# Seventeen nanobody variants against a bacterial epoxide hydrolase domain protein

The target was a bacterial limonene-1,2-epoxide hydrolase domain-containing protein.

Target sequence: MAEPVEDPETIIREFCASWPERSVDRFLDFFTEDAVYHNMPLEPVTGKNGIREVLNLFLPAQEIEAEVVHLAARGNLVFTERIDRFRFGDKRVALPCAGVFEIRDGKIAAWRDYFDLATWQRQTA

Starting nanobody, numbered sequentially like the target: QVQLVESGGGLVQAGGSLRLSCAASGSLSNAYAMGWYRQAPGKQRELVAAIIFMTLINYADSVKGRFTLSRDNAKNTVYLQMNSLKPEDTAVYYCNVRKSHSYWGQGTQVTVSS

Co-folded model of the target and the binder:
């Protein structure tokens, strides 16, 4: 018996709620094999292996949280307004971010994050 | 396309210092990270130090306080200053830039004798 496919909103709320687990494998389970992860101020990254490499850069963070402020779904698209929160030792980051997710077959096939890179840079300088 | 050339490795006695350089051809803007990895014989490659999103510097716990990562934008070069070297720091050190893909240098050998 096949499990019902969760709606895109539920998928993304579960994805964001999983961030505090700080588990790269759990994180990657949300993605298709060919997913495109794009932090818009930077270059896009394609495929789970590339996404893993980027996620591993954040493993030193002691705290990682996606605070979902607003979320709206339309079809396979999910739009979020978040505050992404990190703690790296003495440094705390609270990064306002708007993200767009494209869902395919119950997985994230594309993830685009729009944010001000200068805000990150001021908080981590 | 980014090409990376490491230099500065060598043989040094424990307690000594070395400075590794990584000269890049191509843009380092828009990189997720740039920094250094190392691989000792029979071990997996491990992160030593990286600059994330151009400002956040992370170090492996084993090198904190001894190694310093820095960047010279004018020379398009990333540096690893290694002080208080220990025999366990012996490895091939690789420069890495992460953009859409990872770009790697050829590696430079660091050998620390007791």
């Amino acid at each position: 018996m096949a499990e019902p496919v969760e709606d895109p909103e539920t998928i993304i709320r579960e994805f964001c709620a999983s961030w505090p687990e700080r588990s790269v494998d759990r994180f990657l389970d949300f993605f298709t094999e060919d997913a495109v992860y794009h932090n818009m101020p930077l270059e896009p990254v394609t495929g789970k292996n590339g996404i893993r490499e980027v996620l591993n850069l954040f493993l030193p963070a002691q705290e990682i949280e996606a605070e979902v402020v607003h979320l709206a779904a339309r079809g396979n698209l999910v739009f979020t307004e978040r505050i992404d929160r990190f703690r790296f030792g003495d440094k705390r980051v609270a990064l306002p971010c708007a993200g767009v997710f494209e869902i395919r077959d119950g997985k994230i096939a594309a993830w685009r994050d729009y944010f001000d890179l200068a805000t990150w840079q001021r908080q981590t300088a | 396309q980014v090409q990376l050339v490491e230099s500065g490795g060598g043989l040094v006695q424990a307690g000594g210092s070395l400075r590794l350089s990584c000269a890049a051809s191509g843009s380092l803007s828009n990189a997720y990270a740039m920094g250094w990895y190392r691989q000792a014989p029979g071990k997996q490659r491990e992160l030593v130090a990286a600059i994330i999103f151009m400002t956040l510097i992370n170090y492996a716990d084993s090198v904190k306080g001894r190694f310093t990562l820095s960047r010279d934008n004018a020379k398009n070069t990333v540096y690893l200053q290694m002080n208080s070297l220990k025999p366990e720091d012996t490895a091939v050190y690789y420069c890495n830039v992460r953009k859409s893909h990872s770009y790697w240098g050829q590696g430079t050998q660091v050998t620390v004798s007791s």

Every structure and outcome here was predicted by computer rather than measured.

## 1. p.Tyr32Arg/p.Met54Ile/p.Lys99Leu

The binder's CDR1 Tyr32 lay against target Asn39, Leu42, Val45 and Val54. CDR2 Met54 grazed target Gln121, and CDR3 Lys99 formed a salt bridge with target Glu43. The variant was predicted to lose affinity. Arg32 kept similar neighbors and Ile54 reached target Leu42 and Leu117, but Leu99 could not pair with Glu43's charge, a plausible cost.

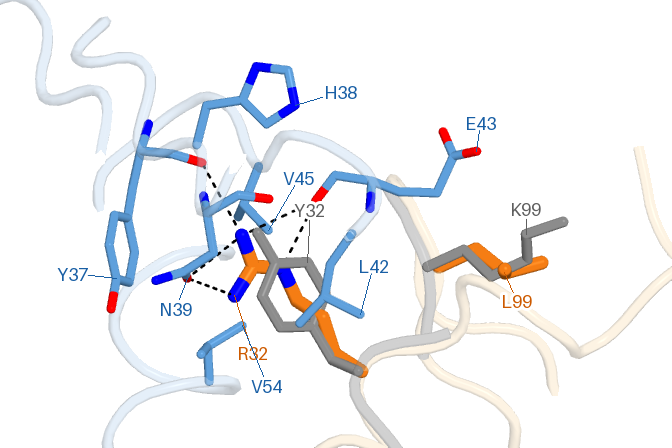
p.Tyr32Arg/p.Lys99Leu near target Asn39, Leu42 and Glu43, with old side chains gray, new ones orange and target residues blue. Only one of the repeated predictions is pictured each time, with dashes for its possible hydrogen bonds; the discussion ignores those that don't recur across predictions.

## 2. p.Tyr32Phe/p.Ser100Arg

Binder Tyr32 and CDR3 Ser100 both hydrogen-bonded to target Glu43, and Ser100 also bonded to the target's Pro44 backbone. Modeling suggested that the binder lost affinity. Phe32 still found hydrophobic partners and Arg100 kept a backbone bond, but removing both hydroxyls probably loosened the hold on this loop.

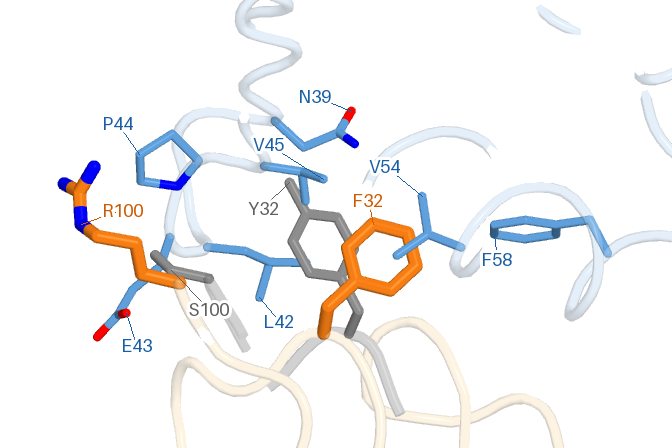
p.Tyr32Phe/p.Ser100Arg near target Leu42, Glu43 and Pro44.

## 3. p.Arg98Glu/p.Ser100Leu

In CDR3, Arg98 formed a salt bridge with target Glu53, while Ser100 held the target's Glu43 loop. These substitutions produced much looser predicted binding than the working design. The binder could not be placed reliably, so any explanation is tentative, but Glu98 would have faced another acid and leucine lacks a hydroxyl.

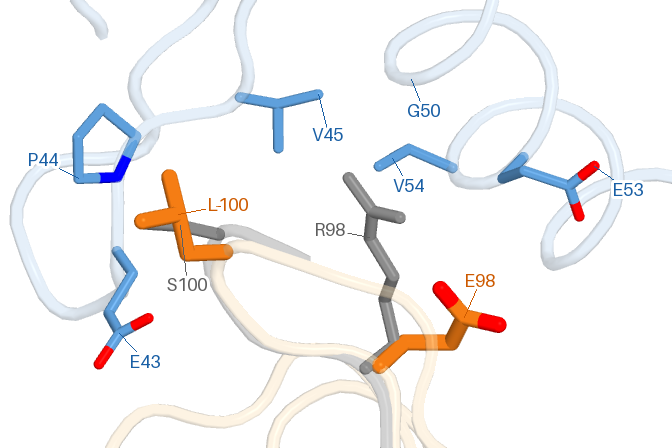
p.Arg98Glu/p.Ser100Leu near target Glu43, Pro44 and Glu53.

## 4. p.Met54Leu/p.Lys99Tyr

Binder Met54 only brushed target Gln121, whereas Lys99 paired with target Glu43. The modeled interaction was weakened. Leu54 met target Leu117 and Tyr99 rested against Glu43, but the salt bridge vanished, along with some of binder Ser100's hydrogen bonds. Contact alone seemed a poor replacement for charge.

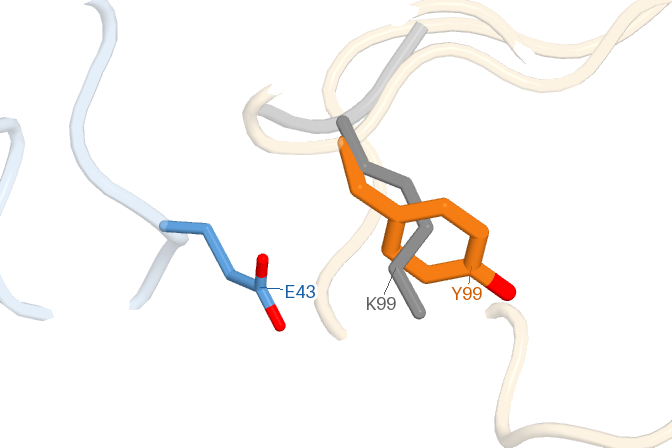
p.Lys99Tyr beside target Glu43.

## 5. p.Tyr32Asp/p.Ser102Lys

Binder Tyr32 covered target Leu42, Val45 and Val54, and CDR3 Ser102 hydrogen-bonded to target Glu53. The variant was expected to fall far short of the working design. No dependable pose emerged. Putting a short acid among greasy side chains may have been costly, though Lys102 could share the blame.

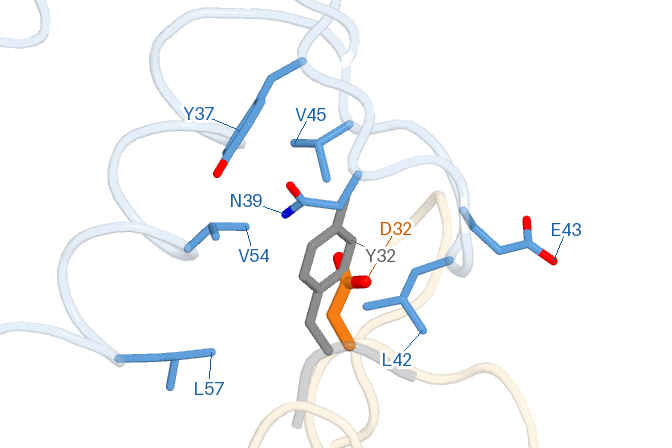
p.Tyr32Asp near target Leu42, Val45 and Val54.

## 6. p.Tyr32Leu/p.Leu56Glu

Binder Tyr32 occupied the patch around target Leu42, and CDR2 Leu56 touched target Phe88, Trp120 and Thr124. The variant was predicted to roughly keep the working design's affinity and was not adopted. Leu32 preserved much of the hydrophobic contact. Glu56 left Trp120 but formed a salt bridge with target Lys91, perhaps compensating.

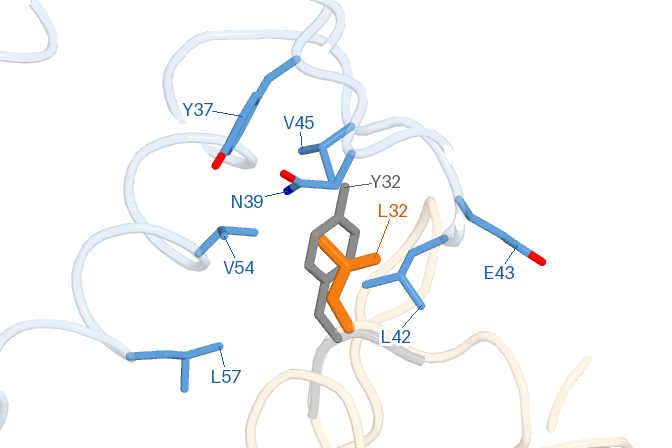
p.Tyr32Leu near target Leu42, Val45 and Val54.

## 7. p.Asn30Tyr/p.Arg98His

CDR1 Asn30 touched target Leu42, and binder Arg98 paired with target Glu53. Modeling suggested a loss of affinity. Tyr30 merely skimmed the target loop, and His98 touched Glu53 without a salt bridge. Neither ring appeared to replace what had been given up.

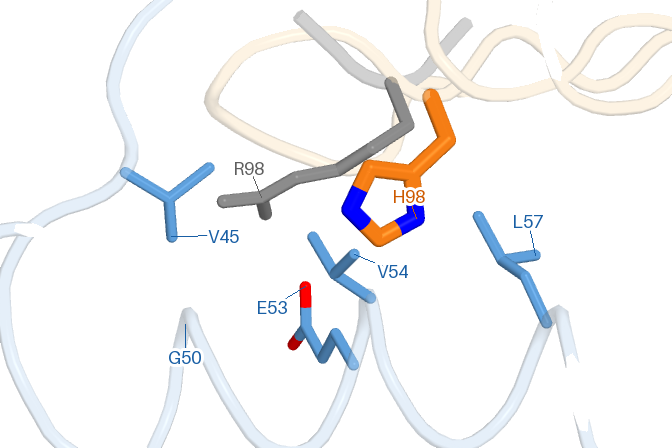
p.Arg98His near target Glu53, Val54 and Leu57.

## 8. p.Ala33Ser/p.Phe53Met

CDR1 Ala33 touched target Leu57, while CDR2 Phe53 sat among target Leu42, Phe58, Leu117 and Trp120. The pair produced tighter predicted binding and became the working design. Ser33 stayed against Leu57, Met53 exchanged Leu117 for target Phe115, and binder Tyr32 gained a hydrogen bond to target Asn39. Flexible methionine may have fitted the hydrophobic cluster better, though neither substitution was tested alone.

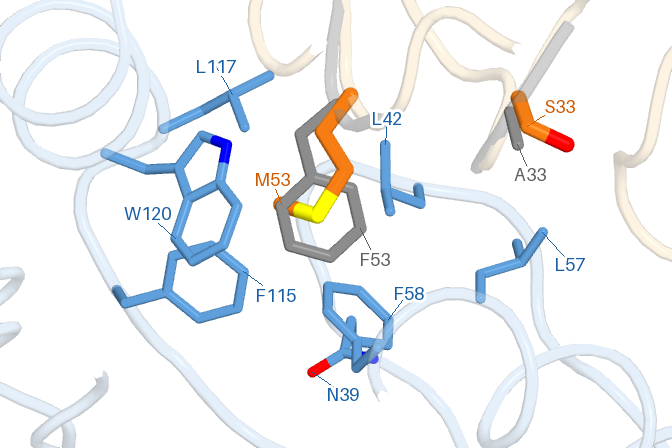
p.Ala33Ser/p.Phe53Met near target Leu57, Phe58, Phe115 and Trp120.

## 9. p.Met54Gly/p.Thr55Ser/p.Arg98Leu

Binder Met54 grazed target Gln121, Thr55 hydrogen-bonded to target Thr124, and Arg98 paired with target Glu53. The modeled interaction was strengthened, and all three substitutions were carried forward. Gly54 and Ser55 behaved much like their predecessors. Leu98 gave up the salt bridge but lay along target Glu53, Val54 and Leu57, suggesting that this helix rewarded hydrophobic coverage.

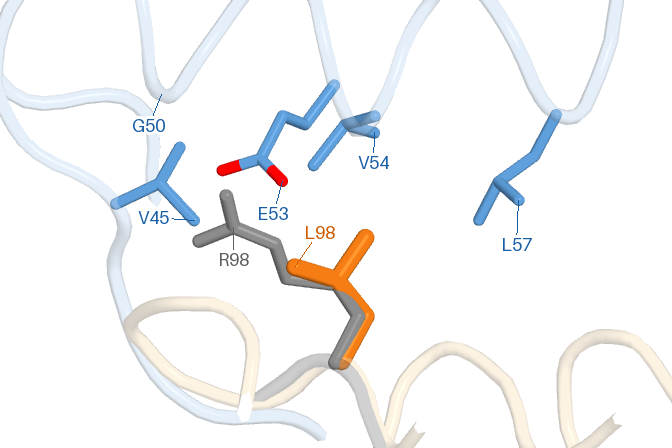
p.Arg98Leu near target Glu53, Val54 and Leu57.

## 10. p.Ser55Thr/p.Leu98Asn/p.Ser102Glu

Binder Ser55 bonded to target Thr124, Leu98 covered the target's Glu53 helix, and Ser102 bonded to Glu53 itself. The variant was expected to fall short of the working design. Thr55 kept its bond, but Asn98 hardly reached the helix and Glu102 approached Glu53. Lost coverage and charge repulsion were both plausible causes.

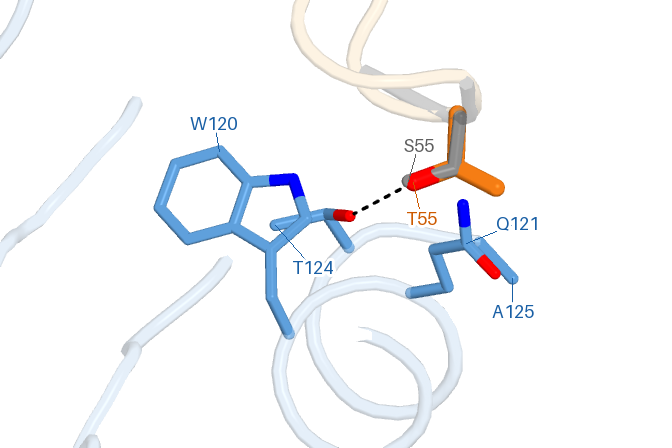
p.Ser55Thr near target Gln121 and Thr124.

## 11. p.Asn30Tyr/p.Tyr32Arg/p.Ser100Asn

Binder Asn30 and Ser100 both hydrogen-bonded to target Glu43, while Tyr32 spanned target Asn39, Leu42, Val54 and Leu57. The variant was predicted to lose affinity. Arg32 kept the Asn39 bond and added one to Glu43's backbone, but Tyr30 and Asn100 both let go of Glu43, which probably outweighed that gain.

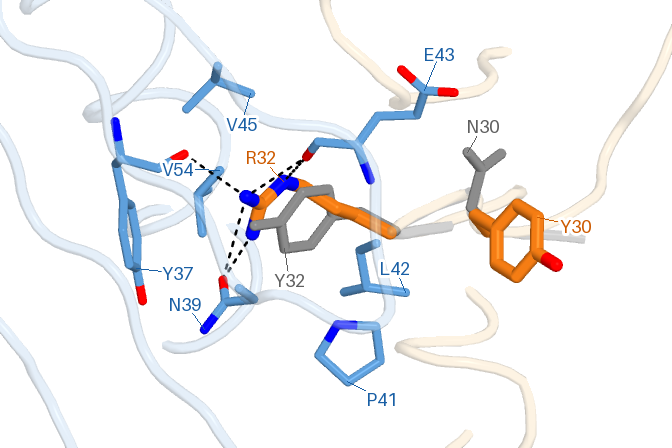
p.Asn30Tyr/p.Tyr32Arg near target Asn39, Leu42 and Glu43.

## 12. p.Leu56Asp/p.Ser102Asn

Binder Leu56 nestled against target Phe88, Trp120 and Thr124, and Ser102 bonded to target Glu53. Modeling suggested a large loss of affinity. Asn102 preserved its bond, whereas Asp56 made no lasting contact. Aspartate probably suited the aromatic patch poorly and, unlike the longer glutamate in variant 6, did not reach target Lys91.

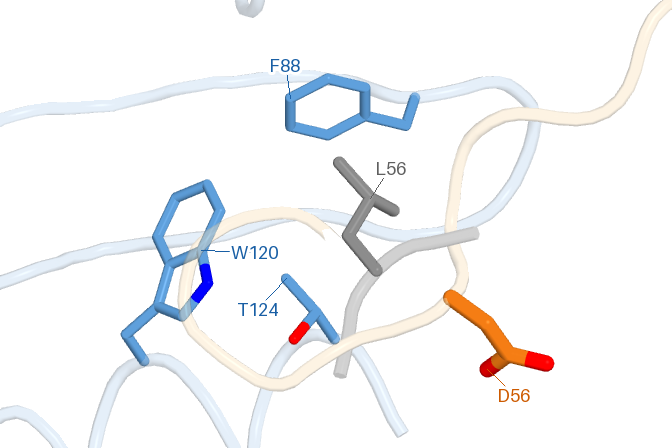
p.Leu56Asp near target Phe88, Trp120 and Thr124.

## 13. p.Ser55Gly/p.Lys99Arg

Binder Ser55 bonded to target Thr124, and Lys99 paired with target Glu43. The substitutions produced roughly equivalent predicted binding, so the working design stayed. Arg99 maintained the salt bridge, suggesting either base could serve. Gly55 lost its hydrogen bond, perhaps offset by new contacts between binder Ile52 and target Trp120.

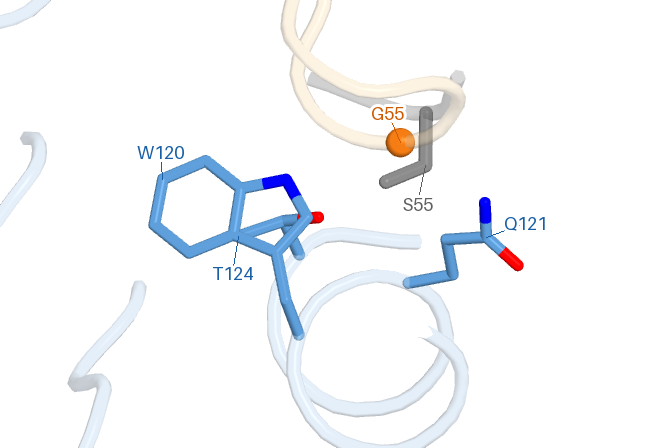
p.Ser55Gly near target Trp120, Gln121 and Thr124.

## 14. p.Asn30Ala/p.Tyr32Ser/p.Ile52Asn

Binder Asn30 held target Glu43, Tyr32 spread from target Asn39 to Leu57, and CDR2 Ile52 also touched Leu57. The modeled interaction was greatly weakened. Asn52 formed new hydrogen bonds, but Ala30, Ser32 and neighboring Ser33 all lost steady contact. Serine was likely too small and polar to cover for tyrosine.

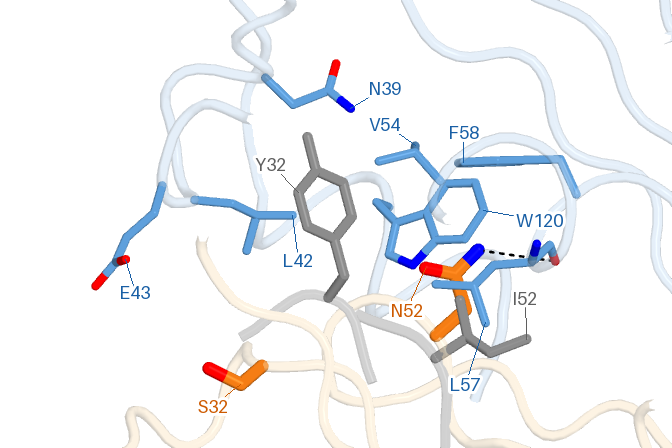
p.Tyr32Ser/p.Ile52Asn near target Leu42, Val54 and Leu57.

## 15. p.Gly54Gln/p.Ser100Ile

Binder Gly54 lay at the margin near target Gln121, and Ser100 hydrogen-bonded to target Glu43. The variant was expected to fall short of the working design. Both larger side chains made only glancing contacts, so their bulk apparently did not repay the lost Glu43 bonds.

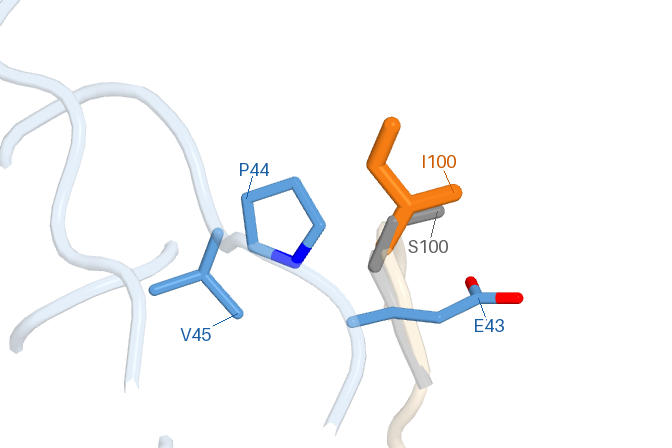
p.Ser100Ile near target Glu43, Pro44 and Val45.

## 16. p.Asn30Gly/p.Asn58Leu

Binder Asn30 touched target Leu42 and bonded to Glu43 through both side chain and backbone. CDR2 Asn58 touched target Pro60. The variant was predicted to gain affinity and became the working design. Gly30 retained the backbone bond, while Leu58 reached both Pro60 and target Phe88. That added hydrophobic contact may explain the gain, although glycine could also have helped.

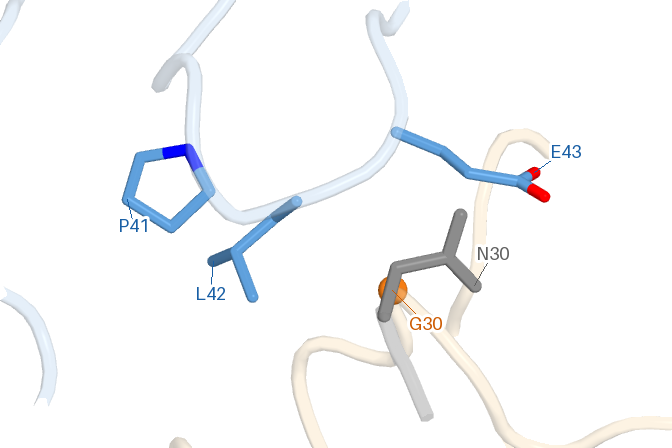
p.Asn30Gly near target Pro41, Leu42 and Glu43.

## 17. p.Leu56Pro/p.Ser100Glu

Binder Leu56 touched target Phe88, Trp120 and Thr124, and Ser100's backbone bonded to target Glu43. Modeling suggested that affinity fell. Pro56 lost Phe88, Glu100 put a negative charge beside Glu43, and binder Lys99's salt bridge disappeared. Either substitution could have contributed.

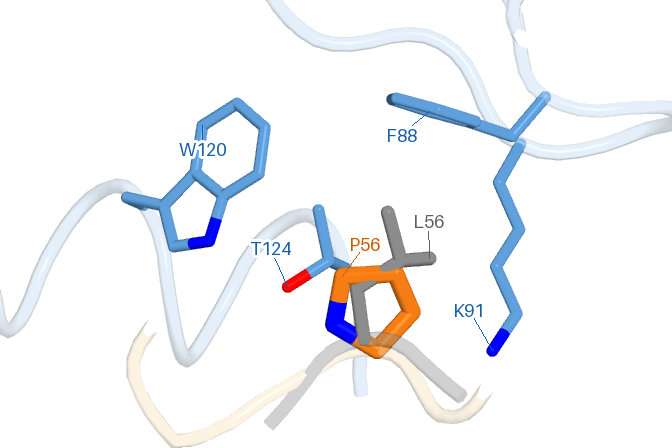
p.Leu56Pro near target Phe88, Trp120 and Thr124.

## The resulting design

Variant 16 was the best overall, with a confidently modeled interface and much stronger predicted binding than the starting nanobody. It carried p.Asn30Gly/p.Ala33Ser/p.Phe53Met/p.Met54Gly/p.Thr55Ser/p.Asn58Leu/p.Arg98Leu.

Final sequence: QVQLVESGGGLVQAGGSLRLSCAASGSLSGAYSMGWYRQAPGKQRELVAAIIMGSLILYADSVKGRFTLSRDNAKNTVYLQMNSLKPEDTAVYYCNVLKSHSYWGQGTQVTVSS

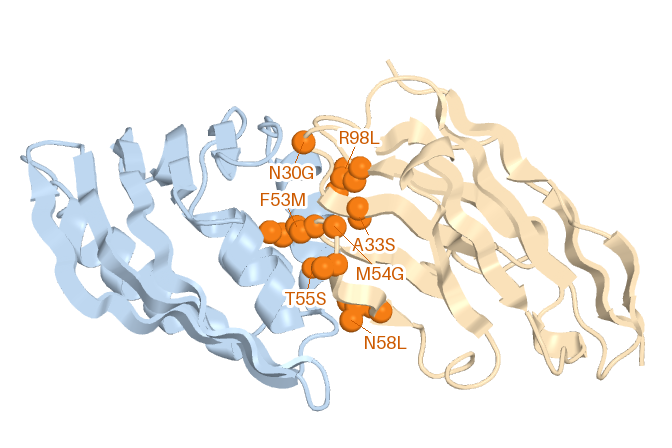
The final complex, with the target pale blue, the binder pale orange and side chains differing from the start shown as orange spheres.

## What the predictions favor

Substitutions always came in groups, so individual preferences remain inferences. The predictions favored hydrophobic coverage at the core: binder Tyr32 over target Leu42, Val54 and Leu57; Ile52 against target Leu57 and Phe58; and Met53 among target Phe58, Phe115, Leu117 and Trp120. Leucines suited binder positions 56 and 58, around target Phe88, and position 98, along the target's Glu53 helix.

At the polar edge, target Glu43 favored lysine or arginine at binder position 99, serine at 100 and a backbone hydrogen bond from 30. Binder Ser102 suited target Glu53, and small residues sufficed at 33, 54 and 55.

The predictions argued against acids at binder positions 98, 100 and 102, near the target's glutamates, and against short polar side chains at 32 or 56. Every variant that replaced Ser100 or removed the positive charge at 99 was predicted to bind more weakly.